Researcher: The binder covers a largely hydrophobic surface of an HMA2 domain-containing protein from Treponema sp., spanning strands, loops and neighbouring helices.

The target is: MIITSFIPGRVRLRAKIFTDAELYVRAESIFKNSFGNAIKNYEYNPLNGSILIEYDSTKIPLENLMLRQDFFKKLNYQAEHFSAKNRDVIVTMLDELEKLLKEL

The starting binder, a 63-residue miniprotein, is: GPPTPEERAEVESAEEKSFYYFLYALKGPLYFASGDPEKIRLYYRAKREYRRMRRRVEEIKAQ

Predicted complex (target, then binder):
Amino acid sequence: MIITSFIPGRVRLRAKIFTDAELYVRAESIFKNSFGNAIKNYEYNPLNGSILIEYDSTKIPLENLMLRQDFFKKLNYQAEHFSAKNRDVIVTMLDELEKLLKEL
Amino acid sequence: GPPTPEERAEVESAEEKSFYYFLYALKGPLYFASGDPEKIRLYYRAKREYRRMRRRVEEIKAQ
């Protein structure tokens, strides 16, 4: 995952996994179910896997996310190395992500 | 050309740090609303460090 820009309240991300339509739809569902109330604006570009998010940081459990940073580091490693070889690992990690975010 | 072992380690280190910088990006509004100069300084420091790290990674990948 690459942060292509950020300013307070607005971040743009790019990741190869977001160019895979099925993985993106799964990730979007998990993200919006967990943080939908924090999102002010959300724009997706499937051509380069770019996502723009405008957000309310008071509605994001930042401390709880920081406590889970080892999981997010591992997920990002798989996402940075995304290929046909690790796709099933990423699907499994997205299921784990969903469970993790429900516990927040 | 292909990256050296040292350059591969730099790229892996950058990948490991990406979520740390993402959390700092998300903290921006909270840090600015606090009015605490130290927190605002930490936000801009993290932003500068991330940009430098990304520039270095892109240099390695482009060689």
């Amino acid at each position: 995952m690459i942060i292509t820009s950020f300013i307070p309240g607005r971040v743009r991300l790019r990741a190869k996994i977001f160019t895979d339509a099925e993985l993106y739809v799964r990730a979007e569902s998990i993200f919006k179910n967990s943080f939908g109330n924090a999102i002010k604006n959300y724009e997706y570009n499937p051509l380069n896997g770019s996502i723009l998010i405008e957000y309310d940081s008071t509605k994001i459990p930042l401390e709880n996310l920081m406590l889970r940073q080892d999981f997010f580091k591992k997920l990002n490693y798989q996402a940075e190395h995304f290929s046909a070889k690790n796709r099933d690992v990423i699907v499994t990690m997205l299921d784990e992500l969903e469970k993790l975010l429900k516990e927040l | 050309g292909p990256p050296t072992p040292e350059e591969r380690a730099e790229v892996e280190s950058a990948e490991e740090k990406s979520f740390y910088y993402f959390l700092y990006a998300l903290k921006g509004p909270l840090y600015f609303a606090s009015g605490d100069p130290e927190k605002i300084r930490l936000y801009y420091r993290a932003k500068r460090e991330y940009r430098r790290m990304r520039r270095r990674v892109e240099e390695i990948k482009a060689q």

Modeller: Every structure and effect here is predicted, and none rests on measurement. Each mutant is compared with the parent, the best design up to that point.

Researcher: In the binder's first helix, P29 nestles against target P8, G9, Y55 and S57, and L30 against target S57 and T58. With P to Q at position 29 and L to Q at 30, is binding tighter or looser?

Modeller: Much looser, as predicted. Both glutamines hydrogen-bond to target S57, but position 29 leaves target Y55, and binder F19 and Y43 also lose contacts. The new bonds probably cannot repay the lost nonpolar fit.

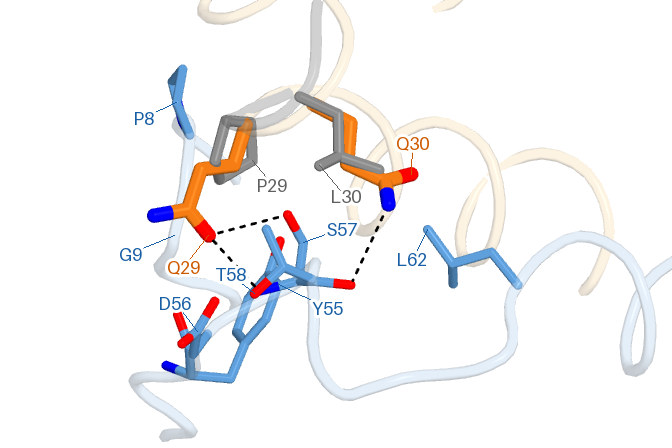
P to Q at 29 and L to Q at 30 near target Y55 and S57, with old side chains gray, new ones orange and target residues blue. Dashes in these pictures mark polar contacts in a single prediction; the text counts only contacts that most of the models share.

Researcher: Next come P to A at position 29, L to E at 30, K to R at 47 and R to M at 54. In the second helix, K47 lies against target F6 and hydrogen-bonds to its backbone, while R54 touches target I2. More avid or less?

Modeller: Far less avid in the prediction, with no reliable pose. Both helices change, so the cause is unclear.

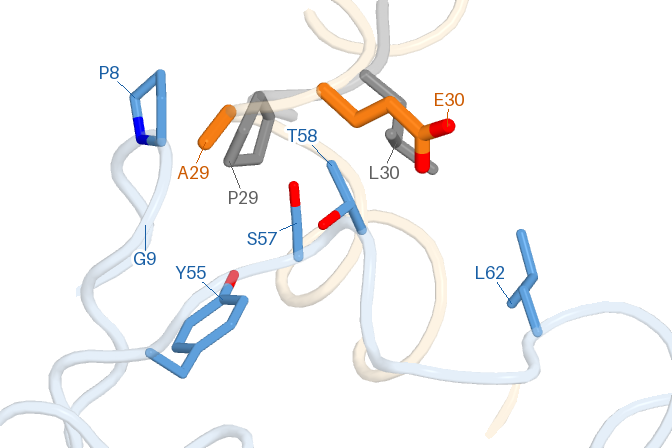
P to A at 29 and L to E at 30, with target P8, Y55 and S57.

Researcher: Should L to Q at position 30, beside target S57, and Y to L at 43, which rests on target F6 and P8, leave binding intact?

Modeller: Expect a large change for the worse. The binder cannot be placed with confidence. Losing the aromatic ring or making position 30 polar could each contribute.

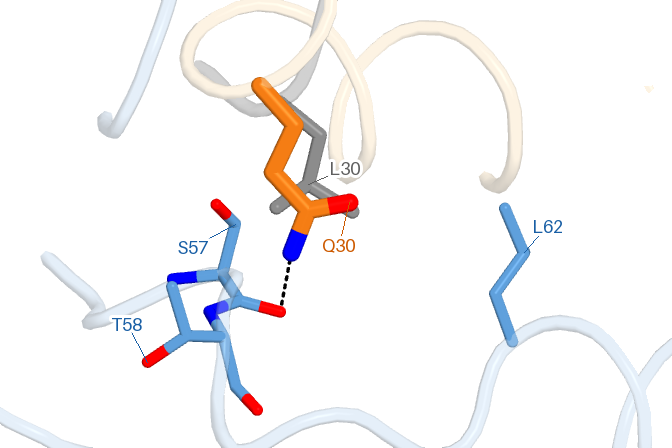
L to Q at 30, with target S57, T58 and L62.

Researcher: Binder F22 touches target M1, I3 and L13, and F32 touches target P8. Could F to L at position 22 and F to M at 32 tighten the hold?

Modeller: Yes, the predicted hold is tighter, and this mutant becomes the parent. L22 keeps target I3, M32 keeps target P8, and binder L26 now reaches target V11. Smaller, still hydrophobic side chains may let the helix seat better, though neither swap is tested alone.

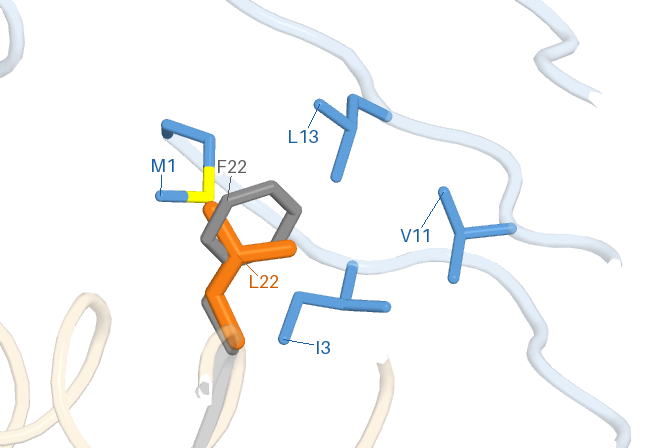
F to L at 22, with target M1, I3, V11 and L13.

Researcher: Characterise L to F at position 22, G to A at 28 and L to R at 30. The old residues meet target I3, graze target P8 and touch target S57, respectively.

Modeller: Predicted binding is severely impaired, and the pose is uncertain. The starting design accommodates F22, which casts more suspicion on the added methyl at 28 or the charge at 30.

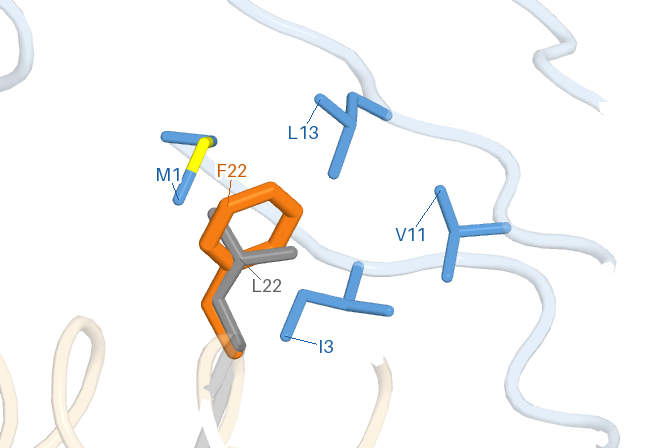
L to F at 22, with target M1, I3, V11 and L13.

Researcher: Binder E15 lies against the like-charged target E80, with a backbone hydrogen bond to target N76. F19 sits among target L65, Q69 and F72. Do E to L at position 15, F to M at 19 and L to I at 22, over target I3, cost anything?

Modeller: Yes, much of the predicted binding, and no dependable pose emerges. Removing the ring that fits against the target's helical side may outweigh any relief of charge repulsion.

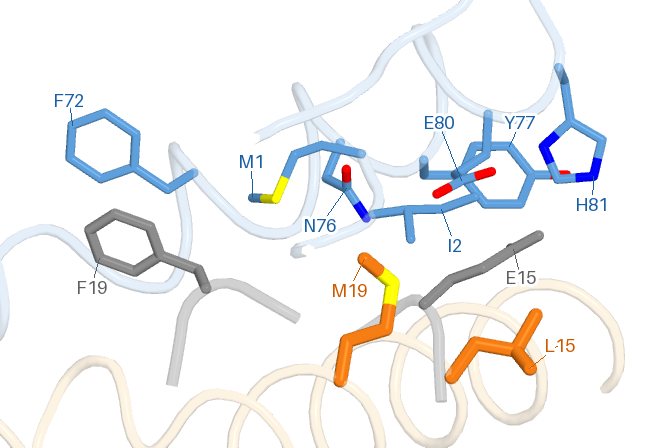
E to L at 15 and F to M at 19, laid onto the parent's pose, with target F72, N76 and E80.

Researcher: Take E to Y at position 16, P to A at 29, M to L at 32 and R to K at 54. E16 skims target K73, P29 fits against the target's P8 loop and Y55, M32 meets target P8, and R54 target I2. Tighter or looser?

Modeller: Far looser, by prediction. Y16 settles against target K73, and L32 and K54 keep their partners, but A29 retains only target P8. Binder L22 and L26 lose target I3 and V11, suggesting a poorer seat for the helix.

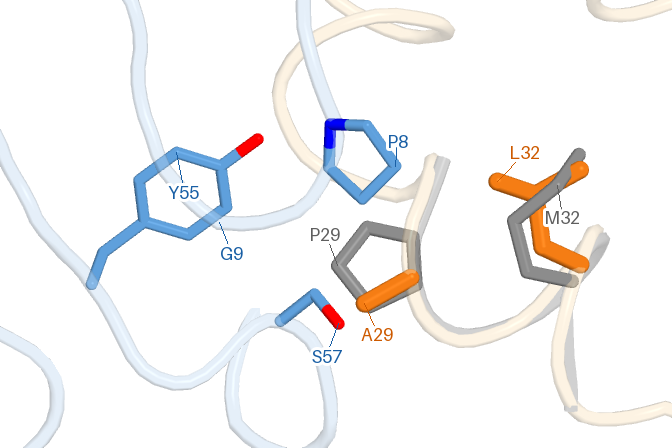
P to A at 29 and M to L at 32, with target P8, G9, Y55 and S57.

Researcher: Now I to R at position 40, Y to F at 43, K to M at 47 and R to M at 54. I40 has no lasting partner, while the others cover target P8, F6 and I2. What happens to avidity?

Modeller: It is predicted to fall sharply, leaving the placement unresolved. Methionine cannot supply lysine's side-chain hydrogen bond to the target F6 backbone, which is one possible cause.

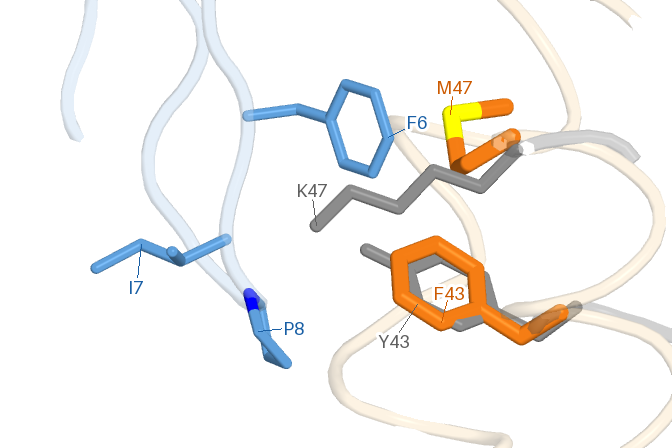
Y to F at 43 and K to M at 47, with target F6, I7 and P8.

Researcher: Does binding survive F to Y at position 19, L to V at 22, A to G at 25 and L to V at 26? F19 and L22 face target F72 and I3. A25 touches target F6, L26 touches target V11, Y55 and L62, and both make backbone hydrogen bonds to target Y55.

Modeller: The modelled binding is much worse, without a trustworthy pose. Three central side chains shrink, and glycine and valine favor helices less, so both fit and fold may suffer.

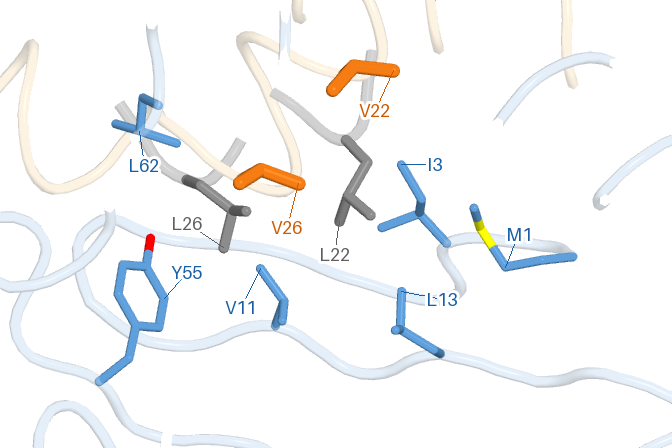
L to V at 22 and 26, laid onto the parent's pose, with target I3, V11, Y55 and L62.

Researcher: Could L to F at position 23, P to A at 29 and Y to F at 50 strengthen the hold? L23 touches target M66, P29 the target's P8 loop, and Y50 target I3 and F6, hydrogen-bonding to the I3 backbone.

Modeller: No, the computed hold is far looser, and no clear arrangement emerges. Losing the tyrosine hydroxyl or the proline ring could explain it, as could crowding at 23.

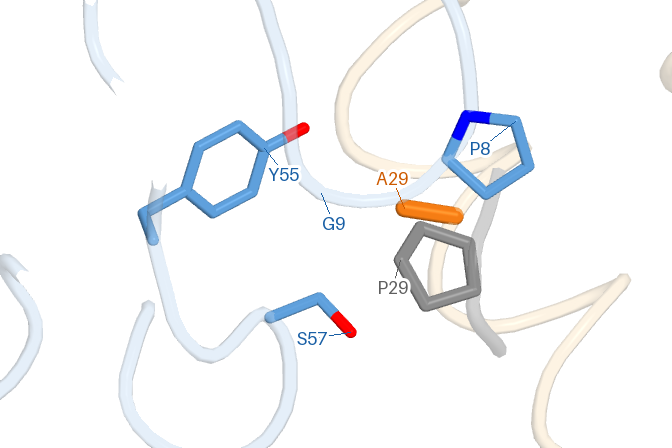
P to A at 29, with target P8, G9, Y55 and S57.

Researcher: Characterise P to A at position 29, L to E at 30 and K to R at 47, keeping R54. These positions meet target Y55, S57 and F6, among others.

Modeller: Heavily impaired binding is predicted. A29 touches only target P8, E30 makes a backbone hydrogen bond to target S57, and R47 stays against target F6 without bonding to it. Binder Y43 takes up that bond, apparently too little compensation.

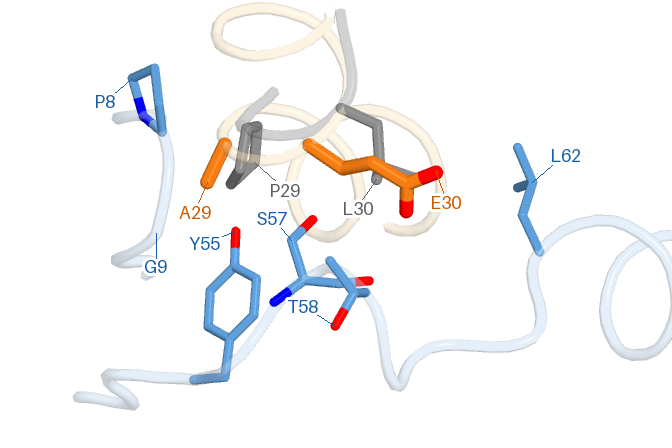
P to A at 29 and L to E at 30, with target P8, Y55, S57 and T58.

Researcher: Is there a cost to S to G at position 18, K to F at 47 and R to F at 54? The old residues touch target M1, F6 and I2, respectively.

Modeller: Yes, a large predicted loss, with the pose in doubt. Phenylalanine cannot replace the hydrogen bond from K47, and glycine may loosen the first helix.

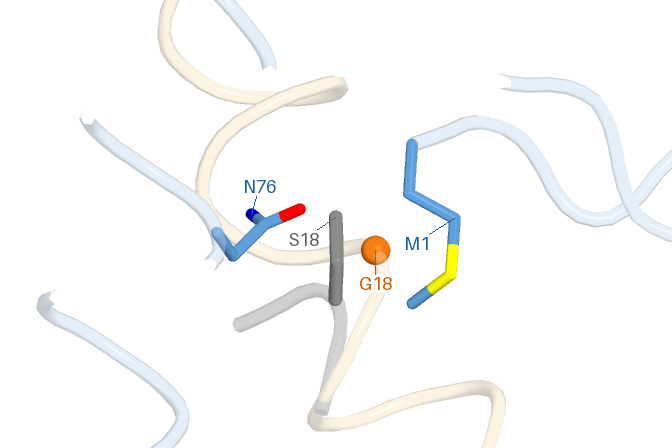
S to G at 18, with target M1 and N76.

Researcher: With L to W at position 22, over target I3, and L to M at 26, against target V11, Y55 and L62, is binding tighter or looser?

Modeller: Much looser in the model, which finds no convincing placement. Tryptophan may be too bulky here, and flexible methionine may fill leucine's place less well.

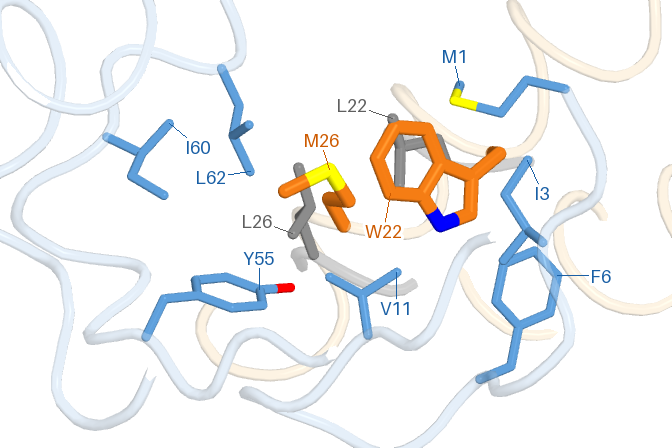
L to W at 22 and L to M at 26, with target I3, V11, Y55 and L62.

Researcher: Consider E to Q at position 15, E to D at 16, S to N at 18 and A to M at 46. E15 adjoins target E80, E16 brushes target K73, S18 touches target M1, and A46 has no regular partner. More avid or less?

Modeller: More avid, by prediction, and this is the new parent. Q15 removes a like-charge pairing, D16 contacts target K73, and N18 hydrogen-bonds to target E80 and the M1 backbone. M46 reaches target F6, and binder E12 bonds to target H81. The gain plausibly comes from extending the interface while preserving its centre.

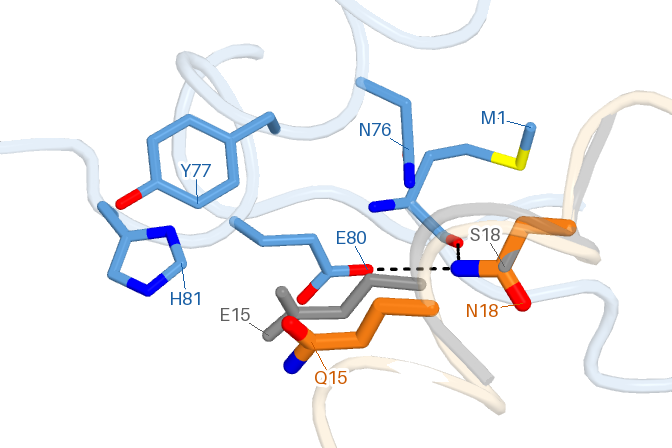
E to Q at 15 and S to N at 18, with target M1, N76, E80 and H81.

Researcher: Should E to A at position 12 and Y to E at 24 leave binding intact? E12 has that bond to target H81, and Y24 makes no consistent contact.

Modeller: Expect it to worsen greatly. The binder adopts another pose, with A12 lacking a partner and E24 against target I3. These contacts do not reveal which swap drives the shift.

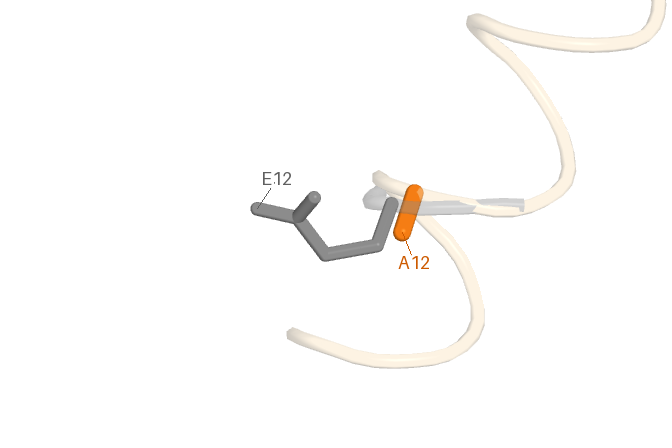
E to A at 12, with the parent laid onto the new pose and no target residue close enough to draw.

Researcher: Could Q to E at position 15, Y to F at 20 and Y to E at 24 tighten the hold? Q15 meets target N76 and E80, Y20 grazes target M66, and Y24 has no stable partner.

Modeller: Yes, a tighter hold is predicted, making this the parent. F20 rests against target M66, a nonpolar match that may explain the gain, and binder Y50 picks up target F6. E24 stays clear of the target. The like-charge pairing at 15 returns and binder E12 loses its bond, so neither Q15 nor that bond seems essential.

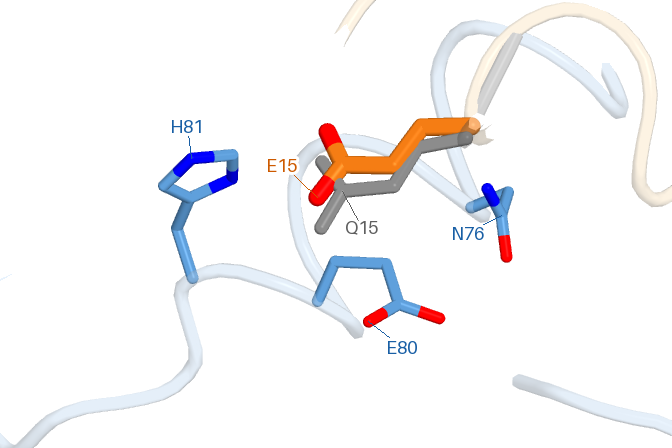
Q to E at 15, with target N76, E80 and H81.

Researcher: Characterise N to K at position 18 and A to T at 25. N18 bonds to the target M1 backbone, and A25 sits against target F6.

Modeller: Predicted binding is badly impaired, with no settled pose. Branched threonine may crowd alanine's space, and lysine may not reproduce asparagine's bond.

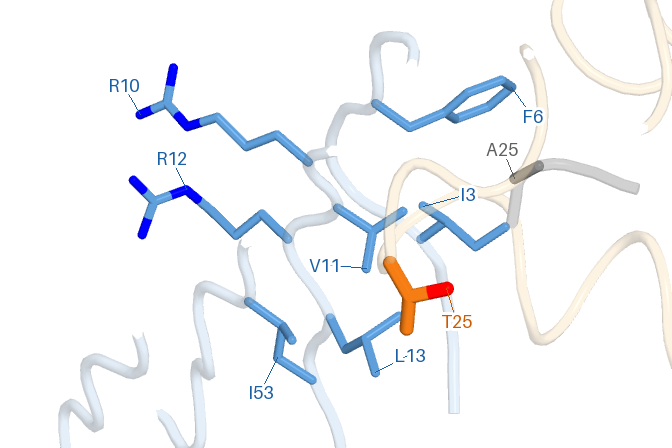
A to T at 25, laid onto the parent's pose, with target I3, F6 and V11.

Researcher: Do F to M at position 20, L to Y at 23, P to L at 29 and K to E at 47 cost anything? F20 and L23 share target M66, P29 fits beside target P8 and Y55, and K47 bonds to target F6.

Modeller: Yes, the predicted loss is large and the pose unreliable. Glutamate cannot donate a hydrogen bond to a backbone carbonyl, and bulkier residues at 23 and 29 may fit poorly.

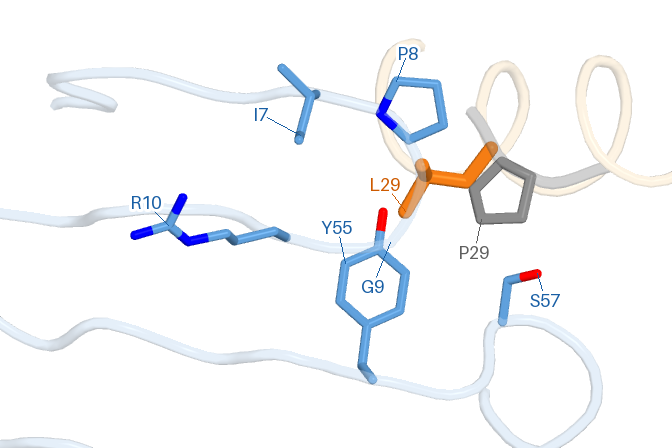
P to L at 29, laid onto the parent's pose, with target P8, G9, Y55 and S57.

Researcher: Which design is best overall?

Modeller: The last parent, which carries D16, N18, F20, L22, E24, M32 and M46, with E15 restored. It has a confidently modelled interface and is predicted to bind far better than the start.

Its sequence is: GPPTPEERAEVESAEDKNFFYLLEALKGPLYMASGDPEKIRLYYRMKREYRRMRRRVEEIKAQ

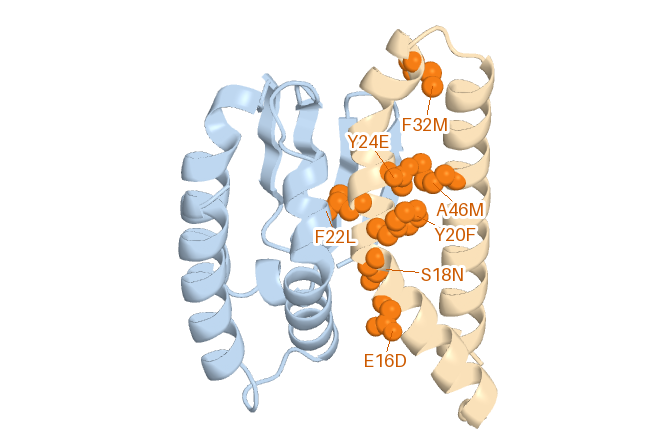
The final complex, with the target pale blue, the binder pale orange and side chains that differ from the start as orange spheres.

Researcher: What does this target want from a binder?

Modeller: The predictions favor a closely fitted hydrophobic first helix. That means phenylalanine at 19 against target F72, phenylalanine at 20 and leucine at 23 against target M66, and leucines at 22 and 26 over target I3 and V11. They also favor a small alanine at 25, proline at 29, leucine at 30 and methionine at 32.

On the second helix, they favor Y43 and M46 around target F6, and R54 beside target I2. Binder N18, K47 and Y50 supply hydrogen bonds to the target backbone at M1, F6 and I3.

They argue against replacing P29 or K47, making position 30 polar, introducing glycine into the first helix, or markedly resizing the central side chains. Because the swaps always come in groups, these preferences are inferences from combinations.